# Mutating a nanobody against a DUF5666 domain

The nanobody covers a surface built from a loop, neighbouring strands, and a helix near the C-terminus with the tail that follows it. Hydrophobic side chains lie among charged and polar ones. The target is a DUF5666 domain-containing protein from unclassified candidate division NC10.

Target sequence: MQTSRQVMGMVTSVDLEAGHVRVKEDDASFCTLCCGGETHIFGEEEPLVLGGLQPGDYVRSECVTAEDGRLVASKIVLLRPAWRILESPEM

Starting nanobody (VHH) sequence: QVQLVESGGGLVQPGGSLRLSCAASGFTISSGYLNWYRQVPGQGLEWVTSILYNGRRRYADSVKGRFTVSRDNPKSTVSLQMNSLKPEDTGVYYCMALQFDDEITYHWGQGTQVTVSS

All structures and effects here are computed, not measured by experiment. Numbering is sequential along each chain and follows no antibody scheme. Each mutant is compared with its parent, the best design so far.

In the starting model, binder Tyr33, Tyr53 and Phe100, one from each complementarity-determining region (CDR), gather around Pro55 of the target loop. Binder Leu52 and Leu98 meet Trp83 and Leu86 of the target helix, respectively, and binder Arg58 forms a salt bridge with target Glu87. From the nanobody framework, Tyr37 hydrogen-bonds to the backbone of target Leu86 and rests against target Pro89.

## Asn35Arg and Leu52Trp

Carrying Asn35Arg and Leu52Trp, the binder is predicted to bind far worse than the parent. Binder Asn35 originally grazes target Leu86, while binder Leu52 lies against target Trp83. The mutant cannot be placed reliably. Larger side chains may crowd the target helix, but neither mutation can be blamed alone.

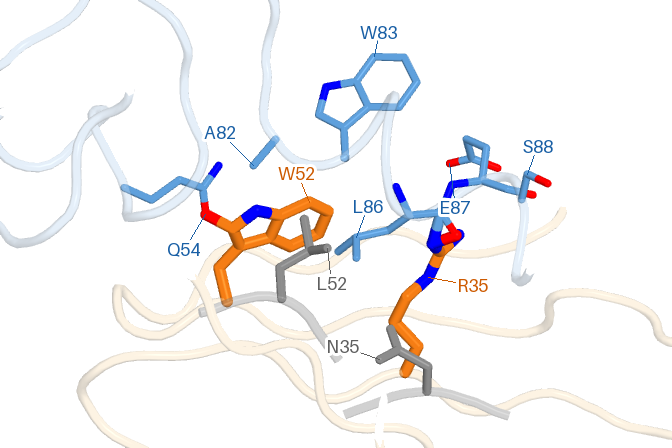
Leu52Trp and Asn35Arg near target Trp83 and Leu86, with old side chains gray, new ones orange and target residues blue. Each close-up shows one of several predicted models, with close polar atoms joined by dashes; the text follows the consensus of the predictions, so the two can differ.

## Leu98Met, Asp101Tyr and Asp102Glu

Under Leu98Met, Asp101Tyr and Asp102Glu, all in CDR3, predicted binding is essentially unaffected, and the parent stays. Binder Met98 takes over the contact with target Leu86, as suits a similarly sized hydrophobic residue. Binder position 101 only brushes target Thr12 either way. Binder Glu102 gives up a backbone hydrogen bond to target Lys24 and most contact with target Phe30, at no evident net cost.

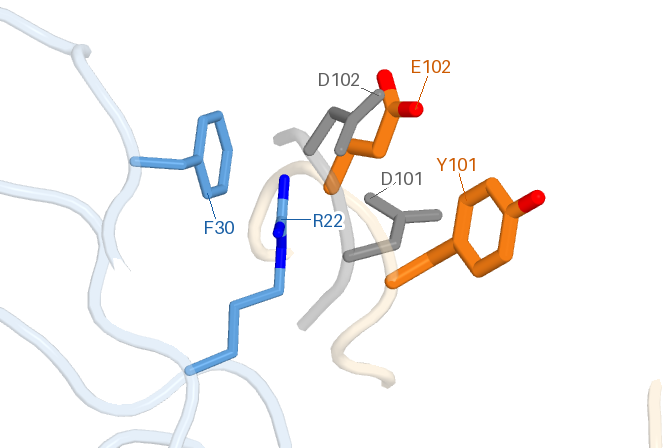
Asp102Glu and Asp101Tyr, shown with target Arg22 and Phe30.

## Asn54Phe, Phe100Leu and Tyr106Asp

With Asn54Phe, Phe100Leu and Tyr106Asp in place, the target is expected to be engaged far worse than by the parent. Beforehand, binder Asn54 makes a backbone hydrogen bond to target Gln54, binder Phe100 covers target Met10, Pro55 and Gly56, and binder Tyr106 meets target Pro89. No dependable pose emerges, possibly because both target prolines lose an aromatic partner.

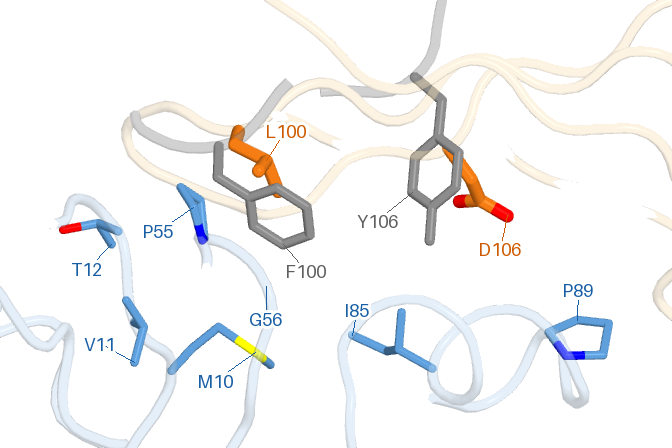
Phe100Leu and Tyr106Asp, with target Met10, Pro55, Gly56 and Pro89.

## Asn54Leu and Ile104Met

Asn54Leu in CDR2 and Ile104Met in CDR3 strengthen predicted binding, and this mutant becomes the parent. Binder Leu54 loses the bond to target Gln54 and only skims target Gly51, but binder Arg56 now bonds to that glutamine and binder Tyr53 reaches target Leu53. Binder position 104 moves from target Met10 to Ile85, perhaps helped by methionine's longer, flexible chain. The pair gains even though binder Tyr33 and Leu98 lose their packing against target Leu86.

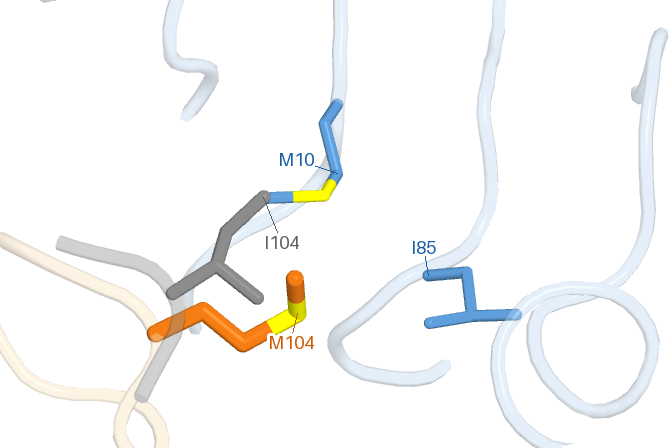
Ile104Met, with target Met10 and Ile85.

## Tyr33Asp, Arg56His and Tyr106Phe

Carrying Tyr33Asp, Arg56His and Tyr106Phe, the binder is severely impaired in modelled binding. In the parent, binder Tyr33 lies against target Pro55 and bonds to its backbone, binder Arg56 bonds to target Gln54, and binder Tyr106 contacts target Pro89 and Glu90. The mutant's pose is uncertain. Aspartate is a plausible liability, since it offers neither a ring nor a side-chain hydrogen-bond donor.

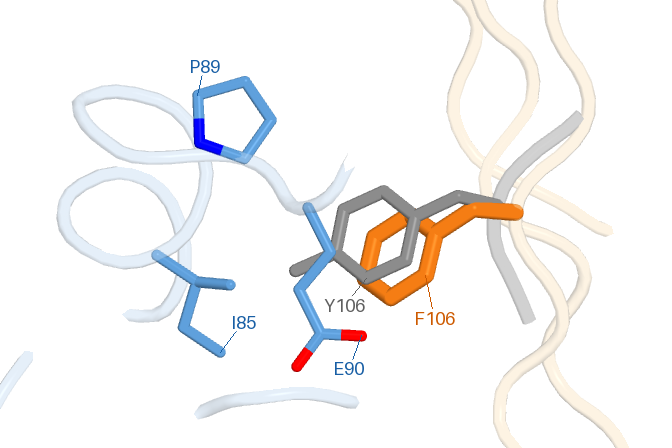
Tyr106Phe laid onto the parent's pose, beside target Ile85, Pro89 and Glu90.

## Tyr33Gln and Leu52Met

Under Tyr33Gln and Leu52Met, computed binding is much worse, with no trustworthy placement. Binder Leu52 only grazes target Gln54, Trp83 and Leu86 in this parent, whereas binder Tyr33 holds target Pro55. Glutamine can donate a hydrogen bond, so the missing ring may matter, although the methionine could also contribute.

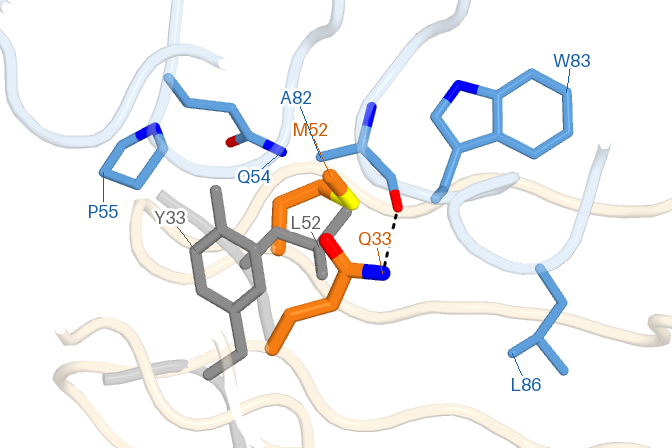
Tyr33Gln and Leu52Met, with target Gln54, Pro55, Trp83 and Leu86.

## Ser50Thr, Leu52Ser and Tyr53Phe

With Ser50Thr, Leu52Ser and Tyr53Phe in place, predicted engagement falls far below the parent's. Binder Ser50 and Leu52 start in light contact with target Leu86, and binder Tyr53 spans target Leu53, Gln54 and Pro55. The mutations add a branch, remove a hydrophobic group and delete a hydroxyl. Without a credible pose, the contacts cannot say which matters.

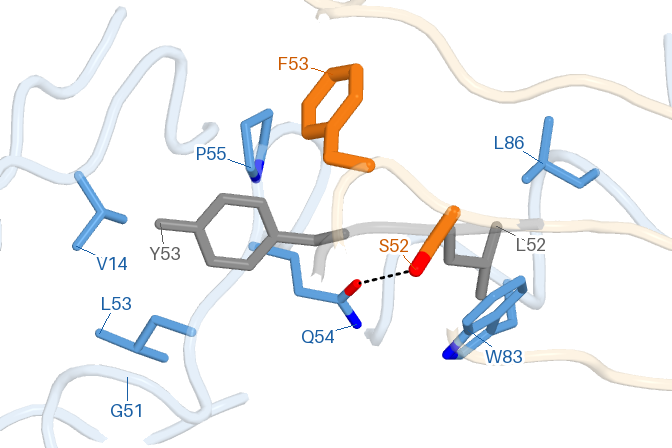
Tyr53Phe and Leu52Ser, with target Leu53, Gln54, Pro55 and Trp83.

## Tyr33His, Glu103Asp and Tyr106Arg

Tyr33His in CDR1, with Glu103Asp and Tyr106Arg in CDR3, strengthens modelled binding, and all three are carried forward. Binder His33, still a ring with a hydrogen-bond donor, keeps the bond to the backbone of target Pro55 and contacts target Leu86. Binder Asp103 forms a salt bridge with target Lys24, where the glutamate had no steady partner. Binder Arg106 leaves target Pro89 and Glu90 and merely brushes target Ile85.

Elsewhere, binder Trp47 and Arg58 regain target Glu87, and binder Leu98 regains target Leu86, while some loop contacts lapse. The benefit may come from both the new charge pair and a closer fit to the helix.

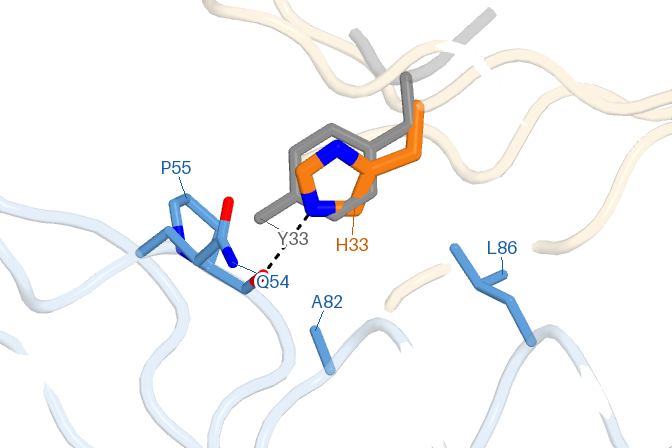
Tyr33His, with target Gln54, Pro55, Ala82 and Leu86.

## Leu52Val and Tyr53Ile

Carrying Leu52Val and Tyr53Ile, the binder is predicted to be greatly impaired relative to the parent. Binder Leu52 has only glancing contacts beforehand, while binder Tyr53 rests on target Gln54 and Pro55. The mutant finds no convincing pose. Adjacent beta-branched residues restrict the backbone and may fit poorly in this particular background.

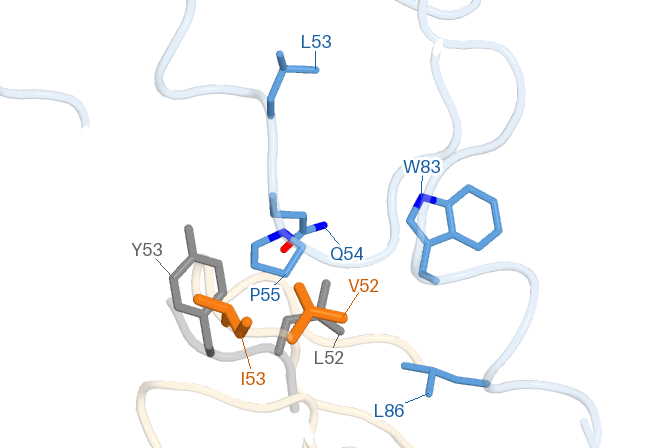
Tyr53Ile and Leu52Val, with target Gln54, Pro55 and Trp83.

## Ser50Thr and Asp102Asn

Under Ser50Thr and Asp102Asn, expected binding is about the same, so neither is kept. Binder position 50 still skims target Leu86. Binder Asn102 replaces a salt bridge to target Arg22 with a hydrogen bond, adds a backbone bond to target Lys24 and stays against target Phe30. The charge here appears dispensable.

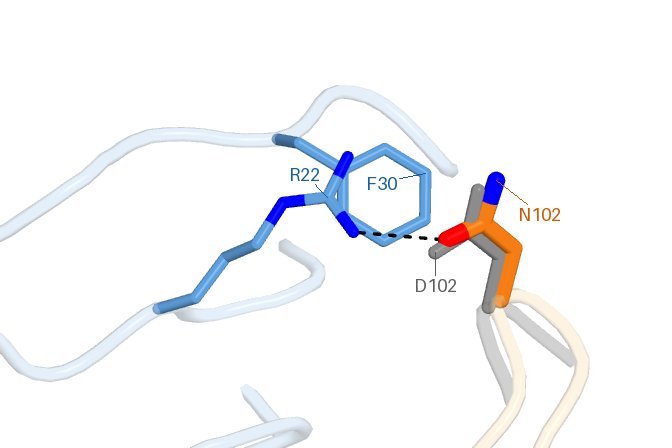
Asp102Asn, with target Arg22 and Phe30.

## Asn35Tyr, Arg56Trp and Asp102Val

With Asn35Tyr, Arg56Trp and Asp102Val in place, the target is predicted to be engaged worse than by the parent. Binder Tyr35 trades target Leu86 for Trp83, Ile85 and a bond to the Ala82 backbone. Binder Trp56 finds no lasting partner, and binder Val102 cannot pair with target Arg22. The pose shifts, separating binder His33 and Tyr37 from target Leu86, and binder Trp47 from target Glu87. The new contacts apparently fail to repay those displaced.

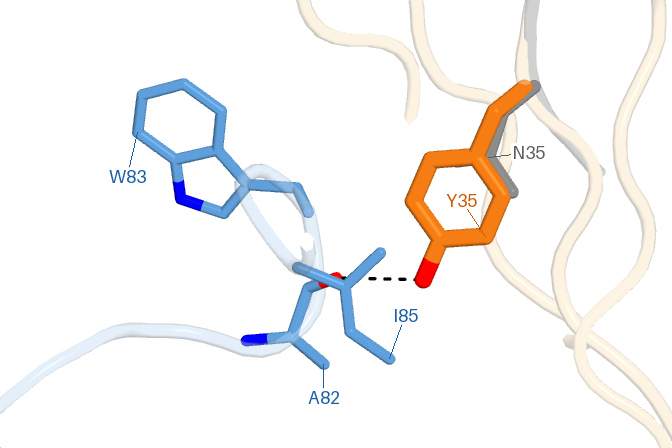
Asn35Tyr, with the parent laid onto the new pose, beside target Ala82, Trp83 and Ile85.

## Asn35Tyr, Arg58Leu and Phe100His

Asn35Tyr, Arg58Leu and Phe100His, one in each CDR, sharply weaken computed binding and leave the pose unresolved. In the parent, binder Asn35 meets target Leu86, binder Phe100 meets target Pro55, and binder Arg58 lies against target Trp83 while pairing with target Glu87. Leucine cannot make that salt bridge, though bulk at binder position 35 or polarity at 100 could also be responsible.

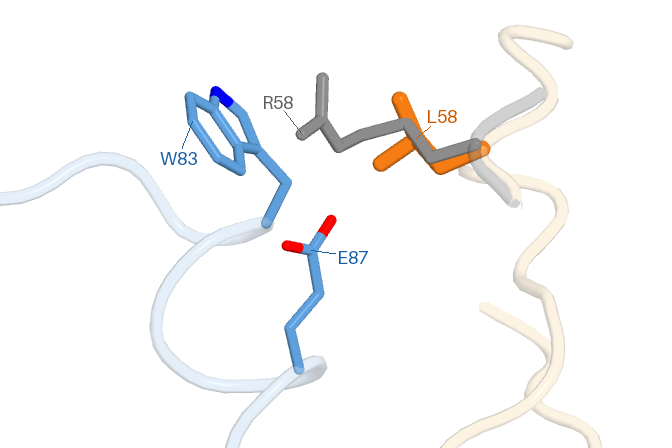
Arg58Leu laid onto the parent's pose, beside target Trp83 and Glu87.

## Tyr53Met, Met96Tyr and Asp101Tyr

Carrying Tyr53Met, Met96Tyr and Asp101Tyr, the binder is heavily impaired in predicted binding and has no reliable pose. Binder Tyr53 previously covers target Gln54 and Pro55, while binder Met96 and Asp101 just reach target Leu86 and Thr12, respectively. Asp101Tyr appears in an earlier neutral mutant, which tentatively points to the other two mutations.

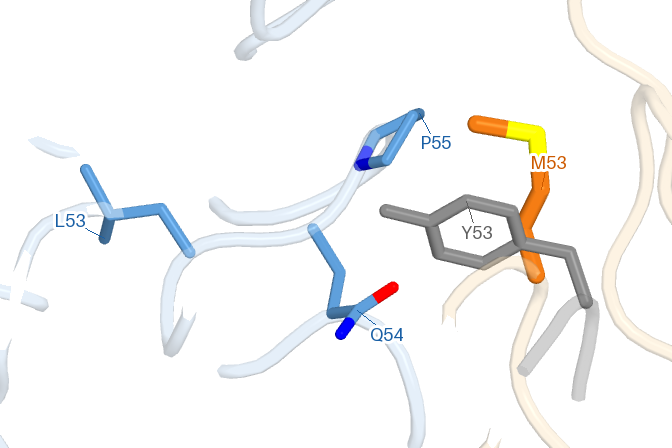
Tyr53Met, with target Leu53, Gln54 and Pro55.

## Tyr53Phe, Leu98Ile and Asp103Glu

Under Tyr53Phe, Leu98Ile and Asp103Glu, modelled binding is worse. Binder Ile98 retains target Leu86, and binder Glu103 retains the salt bridge with target Lys24. Binder Phe53, however, loses target Pro55 and only grazes target Gln54, while binder Met104 leaves target Thr12. Looser packing on the loop is a likely cause, though it is not isolated.

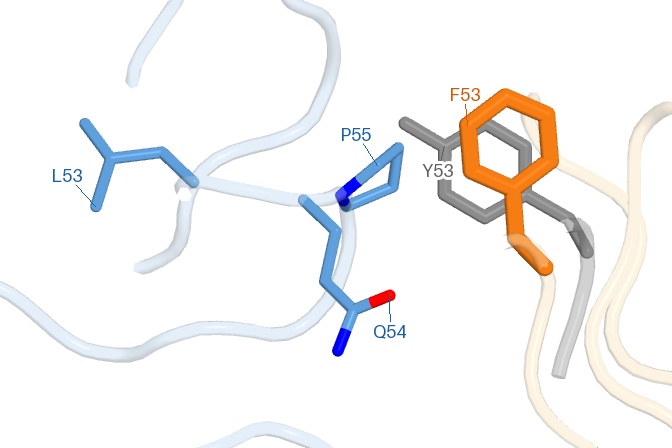
Tyr53Phe, with target Leu53, Gln54 and Pro55.

## Leu52Val, Tyr53Ile and Gln99Thr

With Leu52Val, Tyr53Ile and Gln99Thr in place, predicted engagement is far better, and this mutant becomes the parent. Binder Val52 now sits against target Gln54, and binder Ile53 makes a backbone hydrogen bond to that glutamine while covering target Pro55. Binder His33 gains target Gln54 and Ala82, and binder Leu54 gains target Gly52. Binder Asp102 releases target Arg22 and Phe30.

The same CDR2 pair fares very badly on the same parent without Gln99Thr, so that mutation makes the difference. Yet neither residue at binder position 99 steadily touches the target. The contacts do not explain the rescue, which may act indirectly through the shape of CDR3.

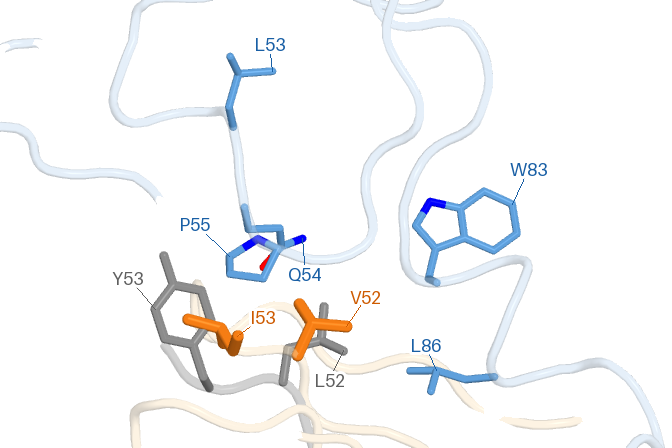
Tyr53Ile and Leu52Val, with target Gln54, Pro55, Trp83 and Leu86.

## Asn35Gly and Arg56Met

Asn35Gly in CDR1 and Arg56Met in CDR2 strengthen predicted binding, and both are kept. Binder Met56 settles against target Trp83, where the arginine had no steady contact; a flexible thioether suits an aromatic surface. Binder Gly35 gives up target Leu86, but binder Ser50 picks it up. Binder Val52 and Leu45 also gain target Trp83 and Pro89, respectively. Removing a side chain may let the helix sit closer.

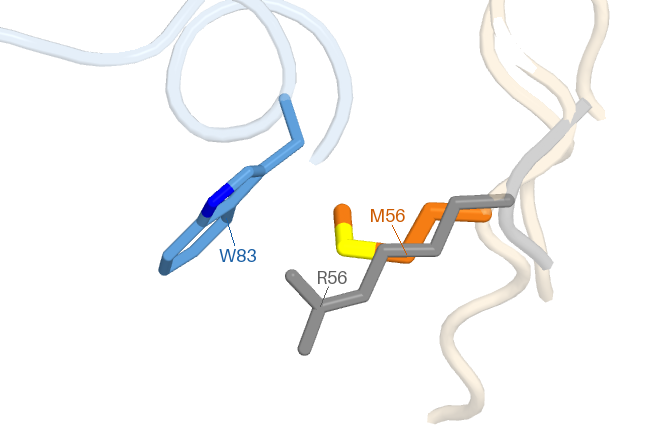
Arg56Met, with target Trp83.

## Ser50Ala and Leu98Gln

Carrying Ser50Ala and Leu98Gln, the binder is impaired in computed binding. Binder Ala50 keeps target Leu86, but binder Gln98 hardly reaches it, whereas the leucine covers both target Ile85 and Leu86. Binder Met104 also loses target Ile85. A polar amide probably suits this hydrophobic patch poorly, and a new bond from binder Arg106 to the backbone of target Ser88 does not compensate.

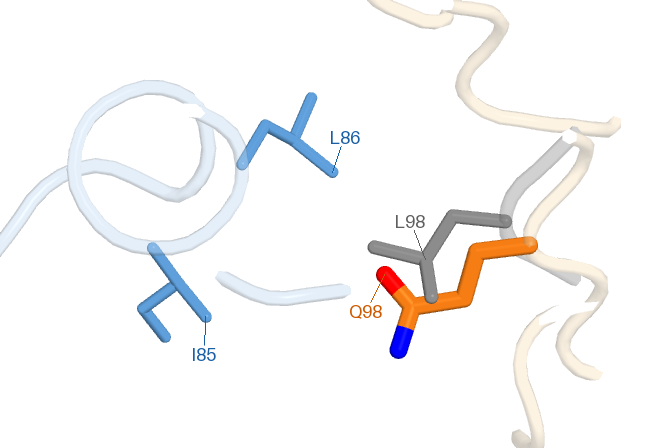
Leu98Gln, with target Ile85 and Leu86.

## Leu54Asn, Met104Pro and Arg106Phe

Under Leu54Asn, Met104Pro and Arg106Phe, predicted binding is worse. Binder Asn54 holds target Gln54 but loses target Gly52. Binder Pro104 keeps target Met10 and exchanges target Ile85 for Thr12 and Lys24. Binder Phe106 has no steady partner, forfeiting the salt bridge that arginine makes with target Glu90 in this parent. Binder Ile53 loses its backbone bond too, so the cost may be spread over several sites.

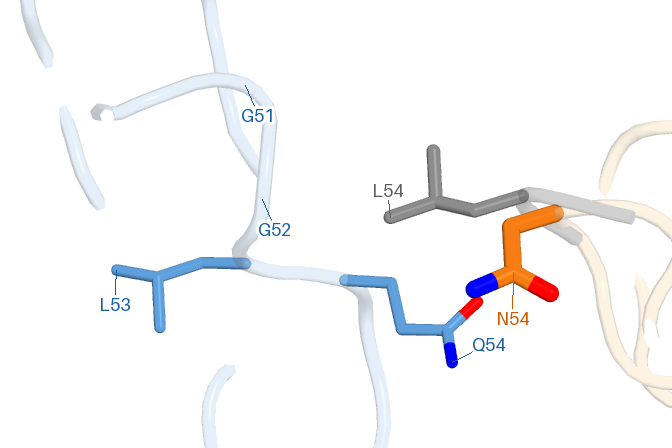
Leu54Asn, with target Gly51, Gly52, Leu53 and Gln54.

## The final design

The best design is the mutant that adds Asn35Gly and Arg56Met. It inherits Tyr33His, Leu52Val, Tyr53Ile, Asn54Leu, Gln99Thr, Glu103Asp, Ile104Met and Tyr106Arg. Its interface is modelled with confidence, and it is predicted to bind far better than the start.

Final sequence: QVQLVESGGGLVQPGGSLRLSCAASGFTISSGHLGWYRQVPGQGLEWVTSIVILGMRRYADSVKGRFTVSRDNPKSTVSLQMNSLKPEDTGVYYCMALTFDDDMTRHWGQGTQVTVSS

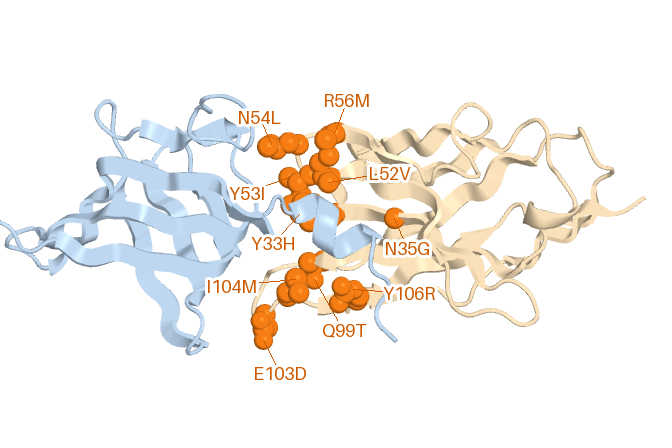
The whole final complex, with the target pale blue, the binder pale orange and side chains that differ from the start as orange spheres.

## What this target wants from a binder

The predictions favor hydrophobic cover of the target helix: binder Val52 and Met56 on target Trp83, binder Leu98 on target Ile85 and Leu86, and binder Met104 between target Met10 and Ile85. Around target Gln54 and Pro55, they favor a hydrogen-bonding ring at binder position 33, phenylalanine at 100, and aliphatic residues at 52 to 54 with backbone hydrogen bonds. Binder Val52 and Ile53 are favored only alongside Thr99.

Polar contacts complete the preferred interface. Binder Arg58, Asp103 and Arg106 pair with target Glu87, Lys24 and Glu90, respectively. Binder Tyr37 bonds to the backbone of target Leu86 and, with framework Leu45 and Trp47, covers target Pro89. Binder positions 101 and 102 seem more permissive.

The predictions disfavor mutants with bulk at binder position 35, no ring at 33, a polar amide at 98, or loss of binder Arg58 or Phe100. Because these mutations come in combinations, each preference is an inference that may depend on the surrounding sequence.